# Substitutions in a nanobody directed at a phage tail assembly chaperone

The target is phage tail assembly chaperone protein, E, or 41 or 14.

Target sequence: MFKINQAPTFTRDVSIQIPDGEGFTEAELKTTFRAMPISEADGFDLSTGSGTLDFLKAVVVSFDNLVDDDDNPVPSTPEQISQELDKAYIRLGLVSGYFKGLHKGTLGN

Starting nanobody, numbered sequentially rather than by an antibody scheme: QVQLVESGGGLVQAGGSLRLSCAASGFTFPILAMAWYRQAPGKEREWVAAIILVRDSIKYADSVKGRFTISRDNAKNTVYLQMNSLKPEDTAVYYCYVLSVDEYWGQGTQVTVSA

All structures described here, and all gains, losses and neutral effects, are computed rather than measured.

## Step 1: Phe29Val

Phe29Val, in CDR1, is likely to be detrimental to binding relative to the starting sequence, which remains the parent. The phenylalanine ring rests against the target's strand residues Gln17 and Pro19 and its helical Leu92. With valine, the nanobody has no reliably modelled position on the target. The shorter side chain is probably unable to bridge strand and helix as the ring does.

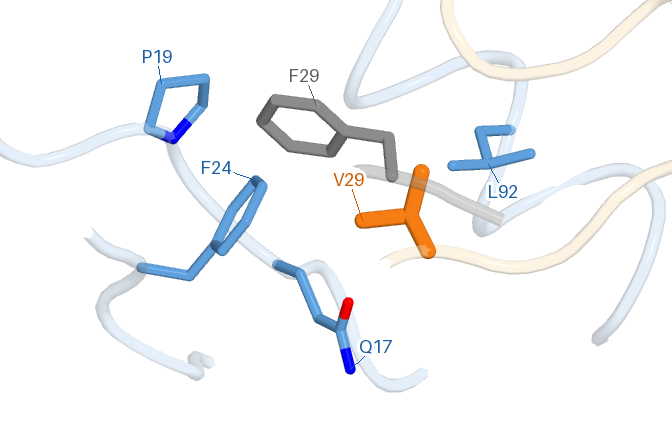
Phe29Val near target Gln17, Pro19, Phe24 and Leu92, with the old side chain gray, the new one orange and target residues blue. These views use one predicted model apiece and draw its polar contacts as dashes; the discussion ignores those that don't recur across predictions.

## Step 2: Ile52Pro

Predicted binding with Ile52Pro worsens sharply, and the substitution is discarded. Ile52, in CDR2, lies against Leu46 and Ser47 in a target loop, whereas the proline variant yields no dependable complex. Proline offers less hydrophobic reach, lacks a backbone NH and restricts the chain, so it may both remove the packing and distort CDR2.

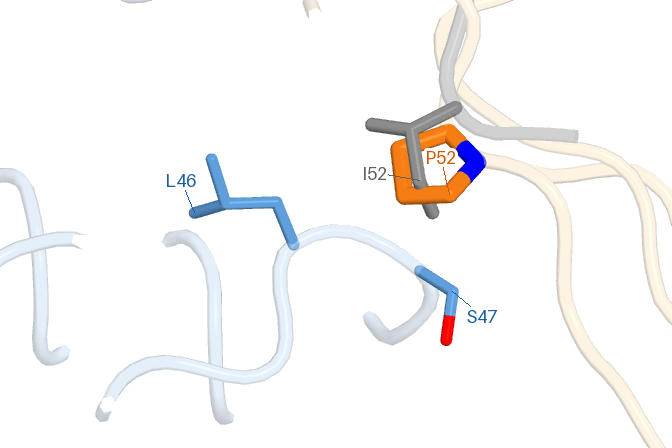
Ile52Pro beside target Leu46 and Ser47.

## Step 3: Val101Leu

Val101Leu is expected to improve binding, and it enters the parent sequence. Valine at this CDR3 position reaches only Ala88 of the target. Leucine keeps that contact and adds Tyr89 and Leu92 on the same helix. Its extra carbon extends the nonpolar side chain along a hydrophobic surface, and the broader packing plausibly accounts for the gain.

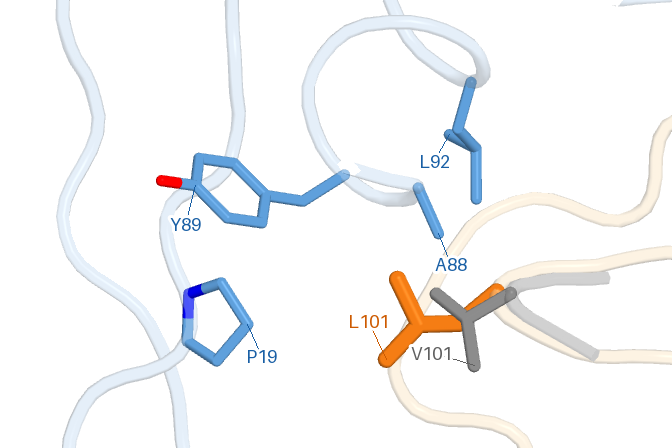
Val101Leu with target Pro19, Ala88, Tyr89 and Leu92.

## Step 4: Tyr97His

Relative to the parent sequence, Tyr97His is likely to benefit binding, and it is carried forward with Leu101. Tyr97, at the base of CDR3, presses against target Ser47 and hydrogen-bonds to its backbone. The smaller histidine only grazes that serine, so the local contacts do not explain the gain.

Elsewhere, nanobody Lys59 acquires a hydrogen bond to the backbone of target Asp42, and nanobody Glu103 comes to rest on target Thr48, while nanobody Arg55 loses contact with target Leu46. The smaller ring may let the nanobody settle into a slightly different position.

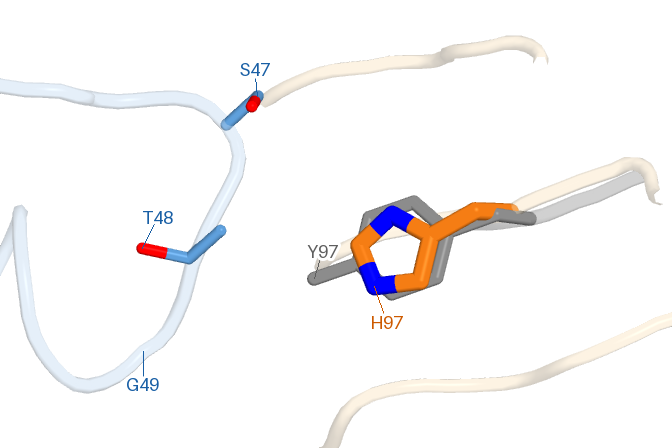
Tyr97His next to target Ser47, Thr48 and Gly49.

## Step 5: Glu103Gln

Binding with Glu103Gln is predicted to worsen, so the parent keeps its glutamate. This CDR3 residue lies against target Thr48 and hydrogen-bonds to the backbone of Gly49, where the loop gives way to a helix. Glutamine is almost the same size but makes only glancing contact with either residue. Backbone NH groups at the start of a helix often favor a negatively charged partner, which may be why the neutral amide serves less well.

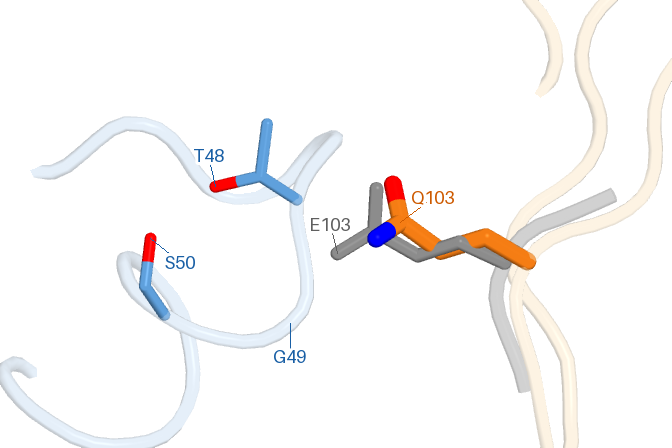
Glu103Gln facing target Thr48, Gly49 and Ser50.

## Step 6: Glu103Asn

Glu103Asn is expected to weaken binding and is not retained. Asparagine is both neutral and shorter than glutamate. It loses the packing on target Thr48 and the hydrogen bond to Gly49, which it now merely brushes. Nanobody Leu99 gains contact with that glycine, but apparently does not compensate. Taken together, the two amides suggest that polarity alone is insufficient here.

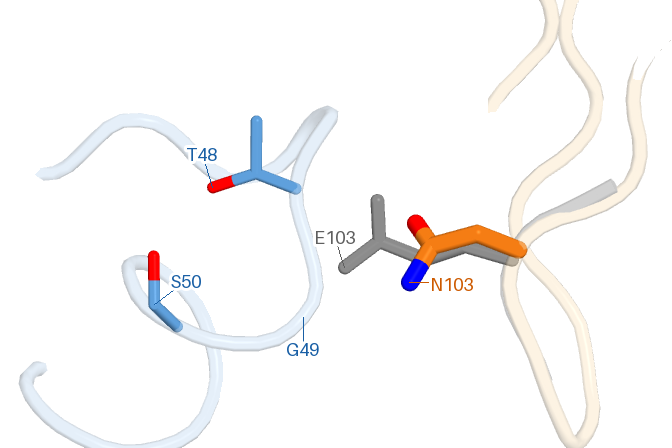
Glu103Asn facing target Thr48, Gly49 and Ser50.

## Step 7: Leu99Ile

Leu99Ile is likely to be highly detrimental to binding, and the parent sequence is unchanged. Leu99, in CDR3, fits against Ser47 and Thr48 of the target loop. With isoleucine, the arrangement of the two proteins becomes uncertain. Because these side chains are isomers, shape is the probable cause: isoleucine branches next to the backbone, where it could crowd its surroundings.

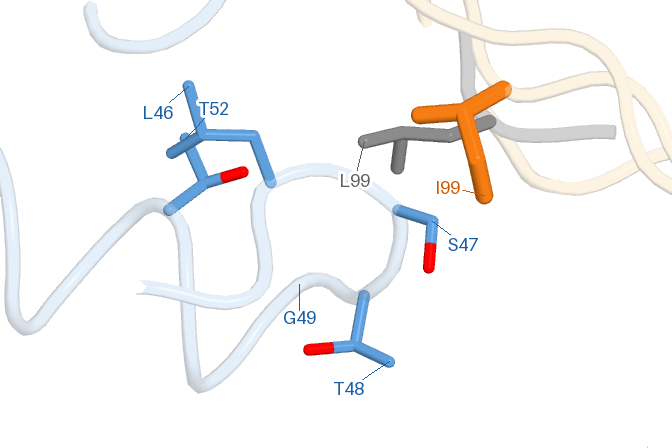
Leu99Ile with target Leu46, Ser47, Thr48, Gly49 and Thr52.

## Step 8: Arg55Leu

Predicted binding with Arg55Leu falls steeply, so arginine stays. This CDR2 residue forms a salt bridge with target Asp42 and also lies against target Phe99, making use of both its charge and its length. The leucine variant cannot be placed on the target with confidence. Leucine might suit an aromatic neighbor, but it cannot pair with aspartate, and losing that pairing probably contributes to the decline.

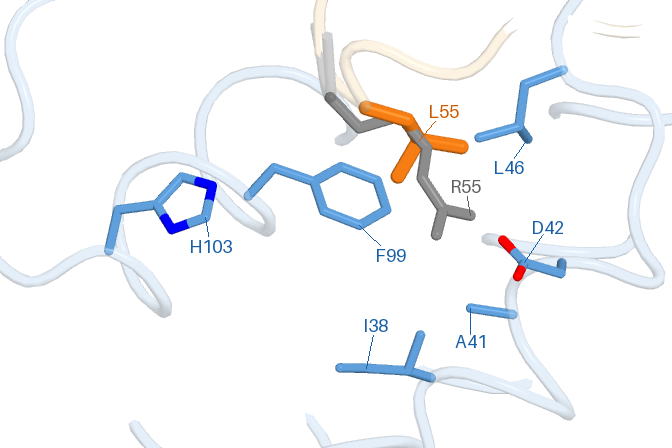
Arg55Leu among target Ile38, Ala41, Asp42, Leu46, Phe99 and His103.

## Step 9: Leu32Tyr

Leu32Tyr, in CDR1, is expected to weaken binding and is set aside. Both side chains contact target Leu92, but the surrounding interface rearranges. Nanobody Phe29, Val54 and Leu99 gain contacts with target Tyr89, Ser96 and Leu92, respectively. Meanwhile, nanobody Thr28 leaves target Phe24, and Val54 leaves target Val95 and Phe99. The bulkier ring seems to displace its neighbors, exchanging established packing for a poorer fit.

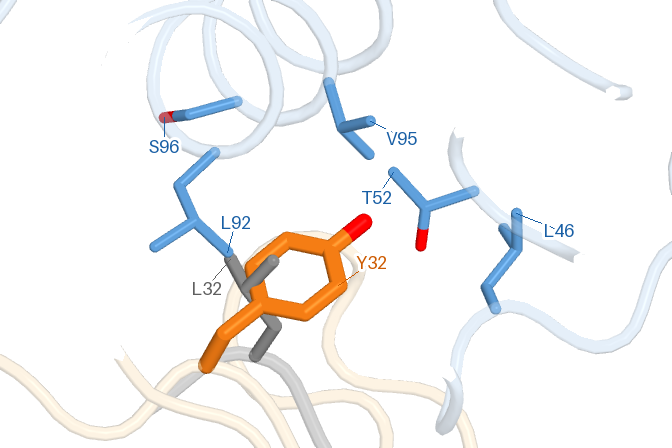
Leu32Tyr with target Leu46, Thr52, Leu92, Val95 and Ser96.

## Step 10: Pro30Glu

Pro30Glu is likely to be beneficial for binding, and it joins His97 and Leu101 in the parent sequence. Proline at this CDR1 position rests on target Leu92. Glutamate instead hydrogen-bonds to Ser96, one turn along the same helix, while nanobody Val54 loses its contact with target Val95. A carboxylate is a good acceptor for a serine hydroxyl, and the polar contact may outweigh the lost packing. Removing proline could also relax the loop.

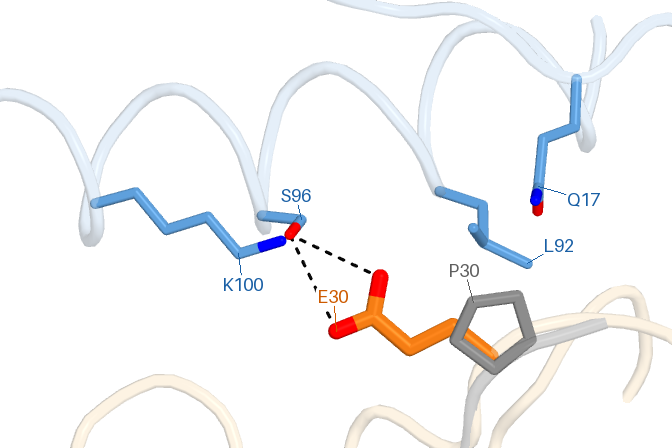
Pro30Glu near target Gln17, Leu92, Ser96 and Lys100.

## Step 11: Thr28Tyr

Binding with Thr28Tyr is predicted to worsen markedly, and threonine is kept. Thr28, in CDR1, sits against Phe24 on a target strand. Although tyrosine could in principle stack with that ring, the variant gives no trustworthy binding geometry. There may be too little room for a large aromatic side chain.

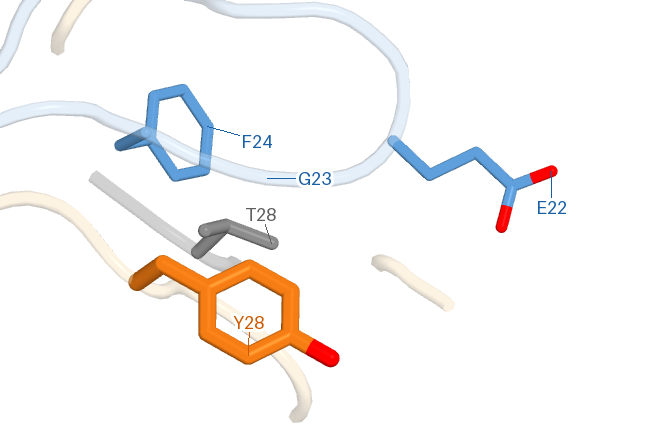
Thr28Tyr beside target Glu22, Gly23 and Phe24.

## Step 12: Glu30His

Glu30His is expected to leave binding about as it is, so the parent retains glutamate. The hydrogen bond to target Ser96 disappears. In its place, histidine lies against target Gln17 and Leu92 and makes a backbone-mediated hydrogen bond with Gln17. The two sets of contacts appear roughly equivalent, which suggests that the earlier gain over proline requires neither a negative charge nor Ser96 as the partner.

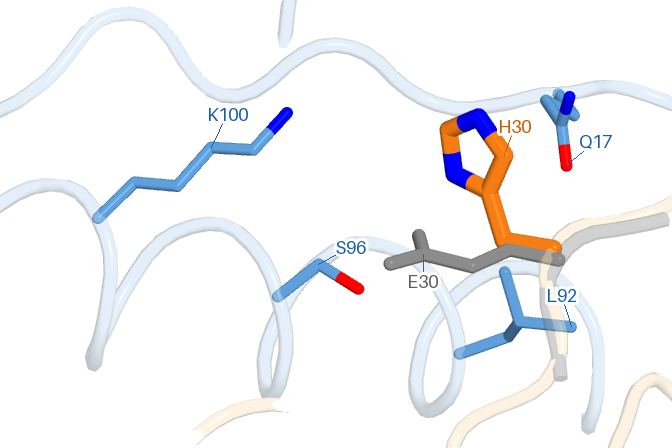
Glu30His near target Gln17, Leu92, Ser96 and Lys100.

## Step 13: Ser100Met

Relative to the parent sequence, Ser100Met is likely to be detrimental to binding, and it is not adopted. Serine at this CDR3 position scarcely reaches target Leu92, and the longer methionine makes no closer contact. Nanobody Glu30 even gains a salt bridge with target Lys100, so the contacts do not account for the loss.

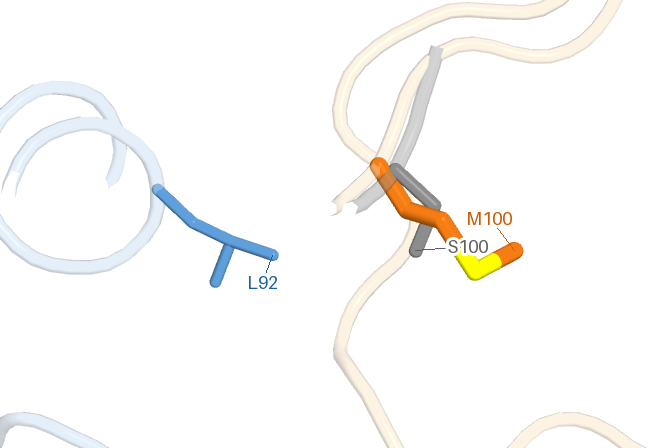
Ser100Met and target Leu92.

## Step 14: Ala33Thr

Predicted binding with Ala33Thr worsens greatly, and the parent keeps alanine. The methyl group of this CDR1 residue sits directly against target Ser47. Threonine adds a hydroxyl and a methyl group close to the backbone, and no well-defined complex results. The space beside the target loop probably accommodates only a very small side chain.

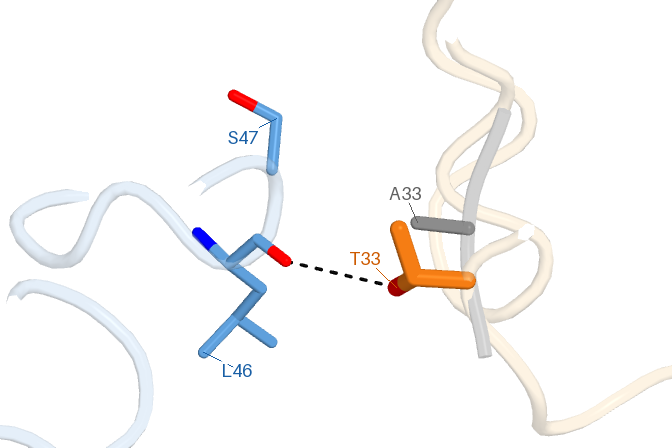
Ala33Thr beside target Leu46 and Ser47.

## Step 15: Ala50Asn

Ala50Asn is expected to leave binding essentially unchanged and is not carried forward. Ala50, in CDR2, makes only marginal contact with target Ser47, whereas asparagine both packs against that serine and hydrogen-bonds to it. A polar group must give up water to enter an interface, and this cost may cancel the value of the new bond.

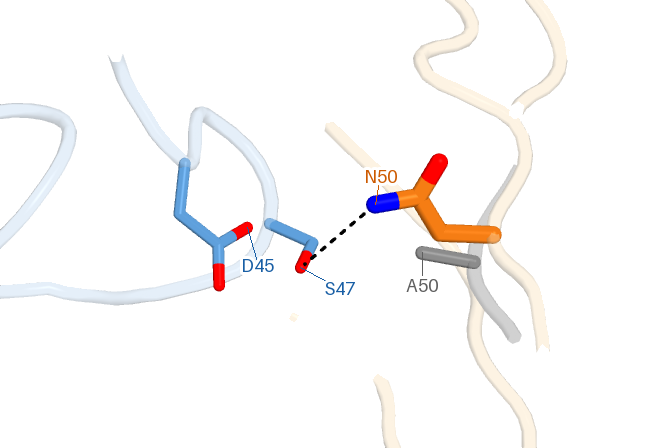
Ala50Asn near target Asp45 and Ser47.

## Step 16: Leu99Gln

Leu99Gln is likely to be detrimental to binding, so leucine remains in the parent sequence. Glutamine preserves the packing on target Ser47 and Thr48 and adds a hydrogen bond to the backbone of Gly49. That bond may not repay the burial of an amide in place of a nonpolar group. The predicted loss is smaller than with isoleucine, consistent with a site that needs leucine's shape as well as its hydrophobicity.

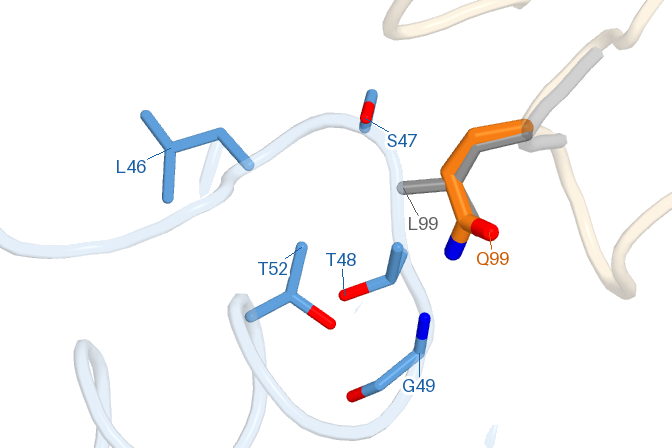
Leu99Gln with target Leu46, Ser47, Thr48, Gly49 and Thr52.

## Step 17: Glu103Arg

Binding with Glu103Arg is predicted to worsen severely, and the substitution is dropped. The parent's glutamate hydrogen-bonds to the backbone of target Gly49, but with arginine the nanobody has no convincing placement. Arginine is larger, positively charged and unable to accept a hydrogen bond through its side chain. Its greater penalty compared with glutamine and asparagine fits a preference for negative charge, although bulk may contribute.

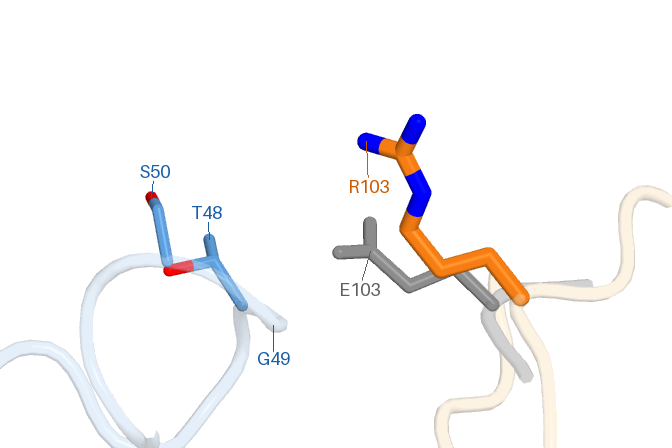
Glu103Arg facing target Thr48, Gly49 and Ser50.

## The resulting design: Pro30Glu/Tyr97His/Val101Leu

The best design overall carries Pro30Glu/Tyr97His/Val101Leu. It is predicted to bind far better than the starting nanobody, and its interface is modelled with confidence.

Final sequence: QVQLVESGGGLVQAGGSLRLSCAASGFTFEILAMAWYRQAPGKEREWVAAIILVRDSIKYADSVKGRFTISRDNAKNTVYLQMNSLKPEDTAVYYCHVLSLDEYWGQGTQVTVSA

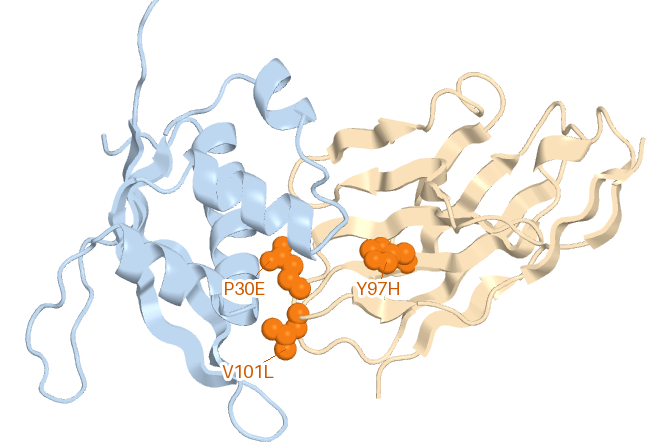
The whole final complex, with the target pale blue, the nanobody pale orange and the side chains that differ from the start shown as orange spheres.

## What the predictions favor

Along the target helix bearing Ala88, Tyr89, Leu92 and Val95, the predictions favor aliphatic side chains of matched size. Leucine at nanobody position 101 covers more of this surface than valine, while leucine at 32 fares better than tyrosine. Next to these, nanobody Phe29 supplies a large ring for target Gln17, Pro19 and Phe24, with the compact Thr28 alongside. Position 30 accepts either glutamate or histidine, each with its own hydrogen bond.

Around target Leu46, Ser47 and Thr48, the predictions favor a close fit from nanobody Ala33, Ile52 and Leu99. Histidine is preferred to tyrosine at 97, despite making less direct contact.

Two charged nanobody residues appear to anchor the interface: Arg55 pairs with target Asp42, and Glu103 meets the backbone of target Gly49. Nanobody Lys59 also bonds to the Asp42 backbone and Val54 packs against target Phe99, although neither was varied.

The changes to avoid are removing the charge at nanobody position 55 or 103, shrinking 29, adding bulk at 28, 32, 33 or 100, branching next to the backbone at 99, and placing proline at 52. An extra hydrogen bond is not enough to justify a substitution, since the one added at position 50 leaves predicted binding level and the one at 99 accompanies a decline.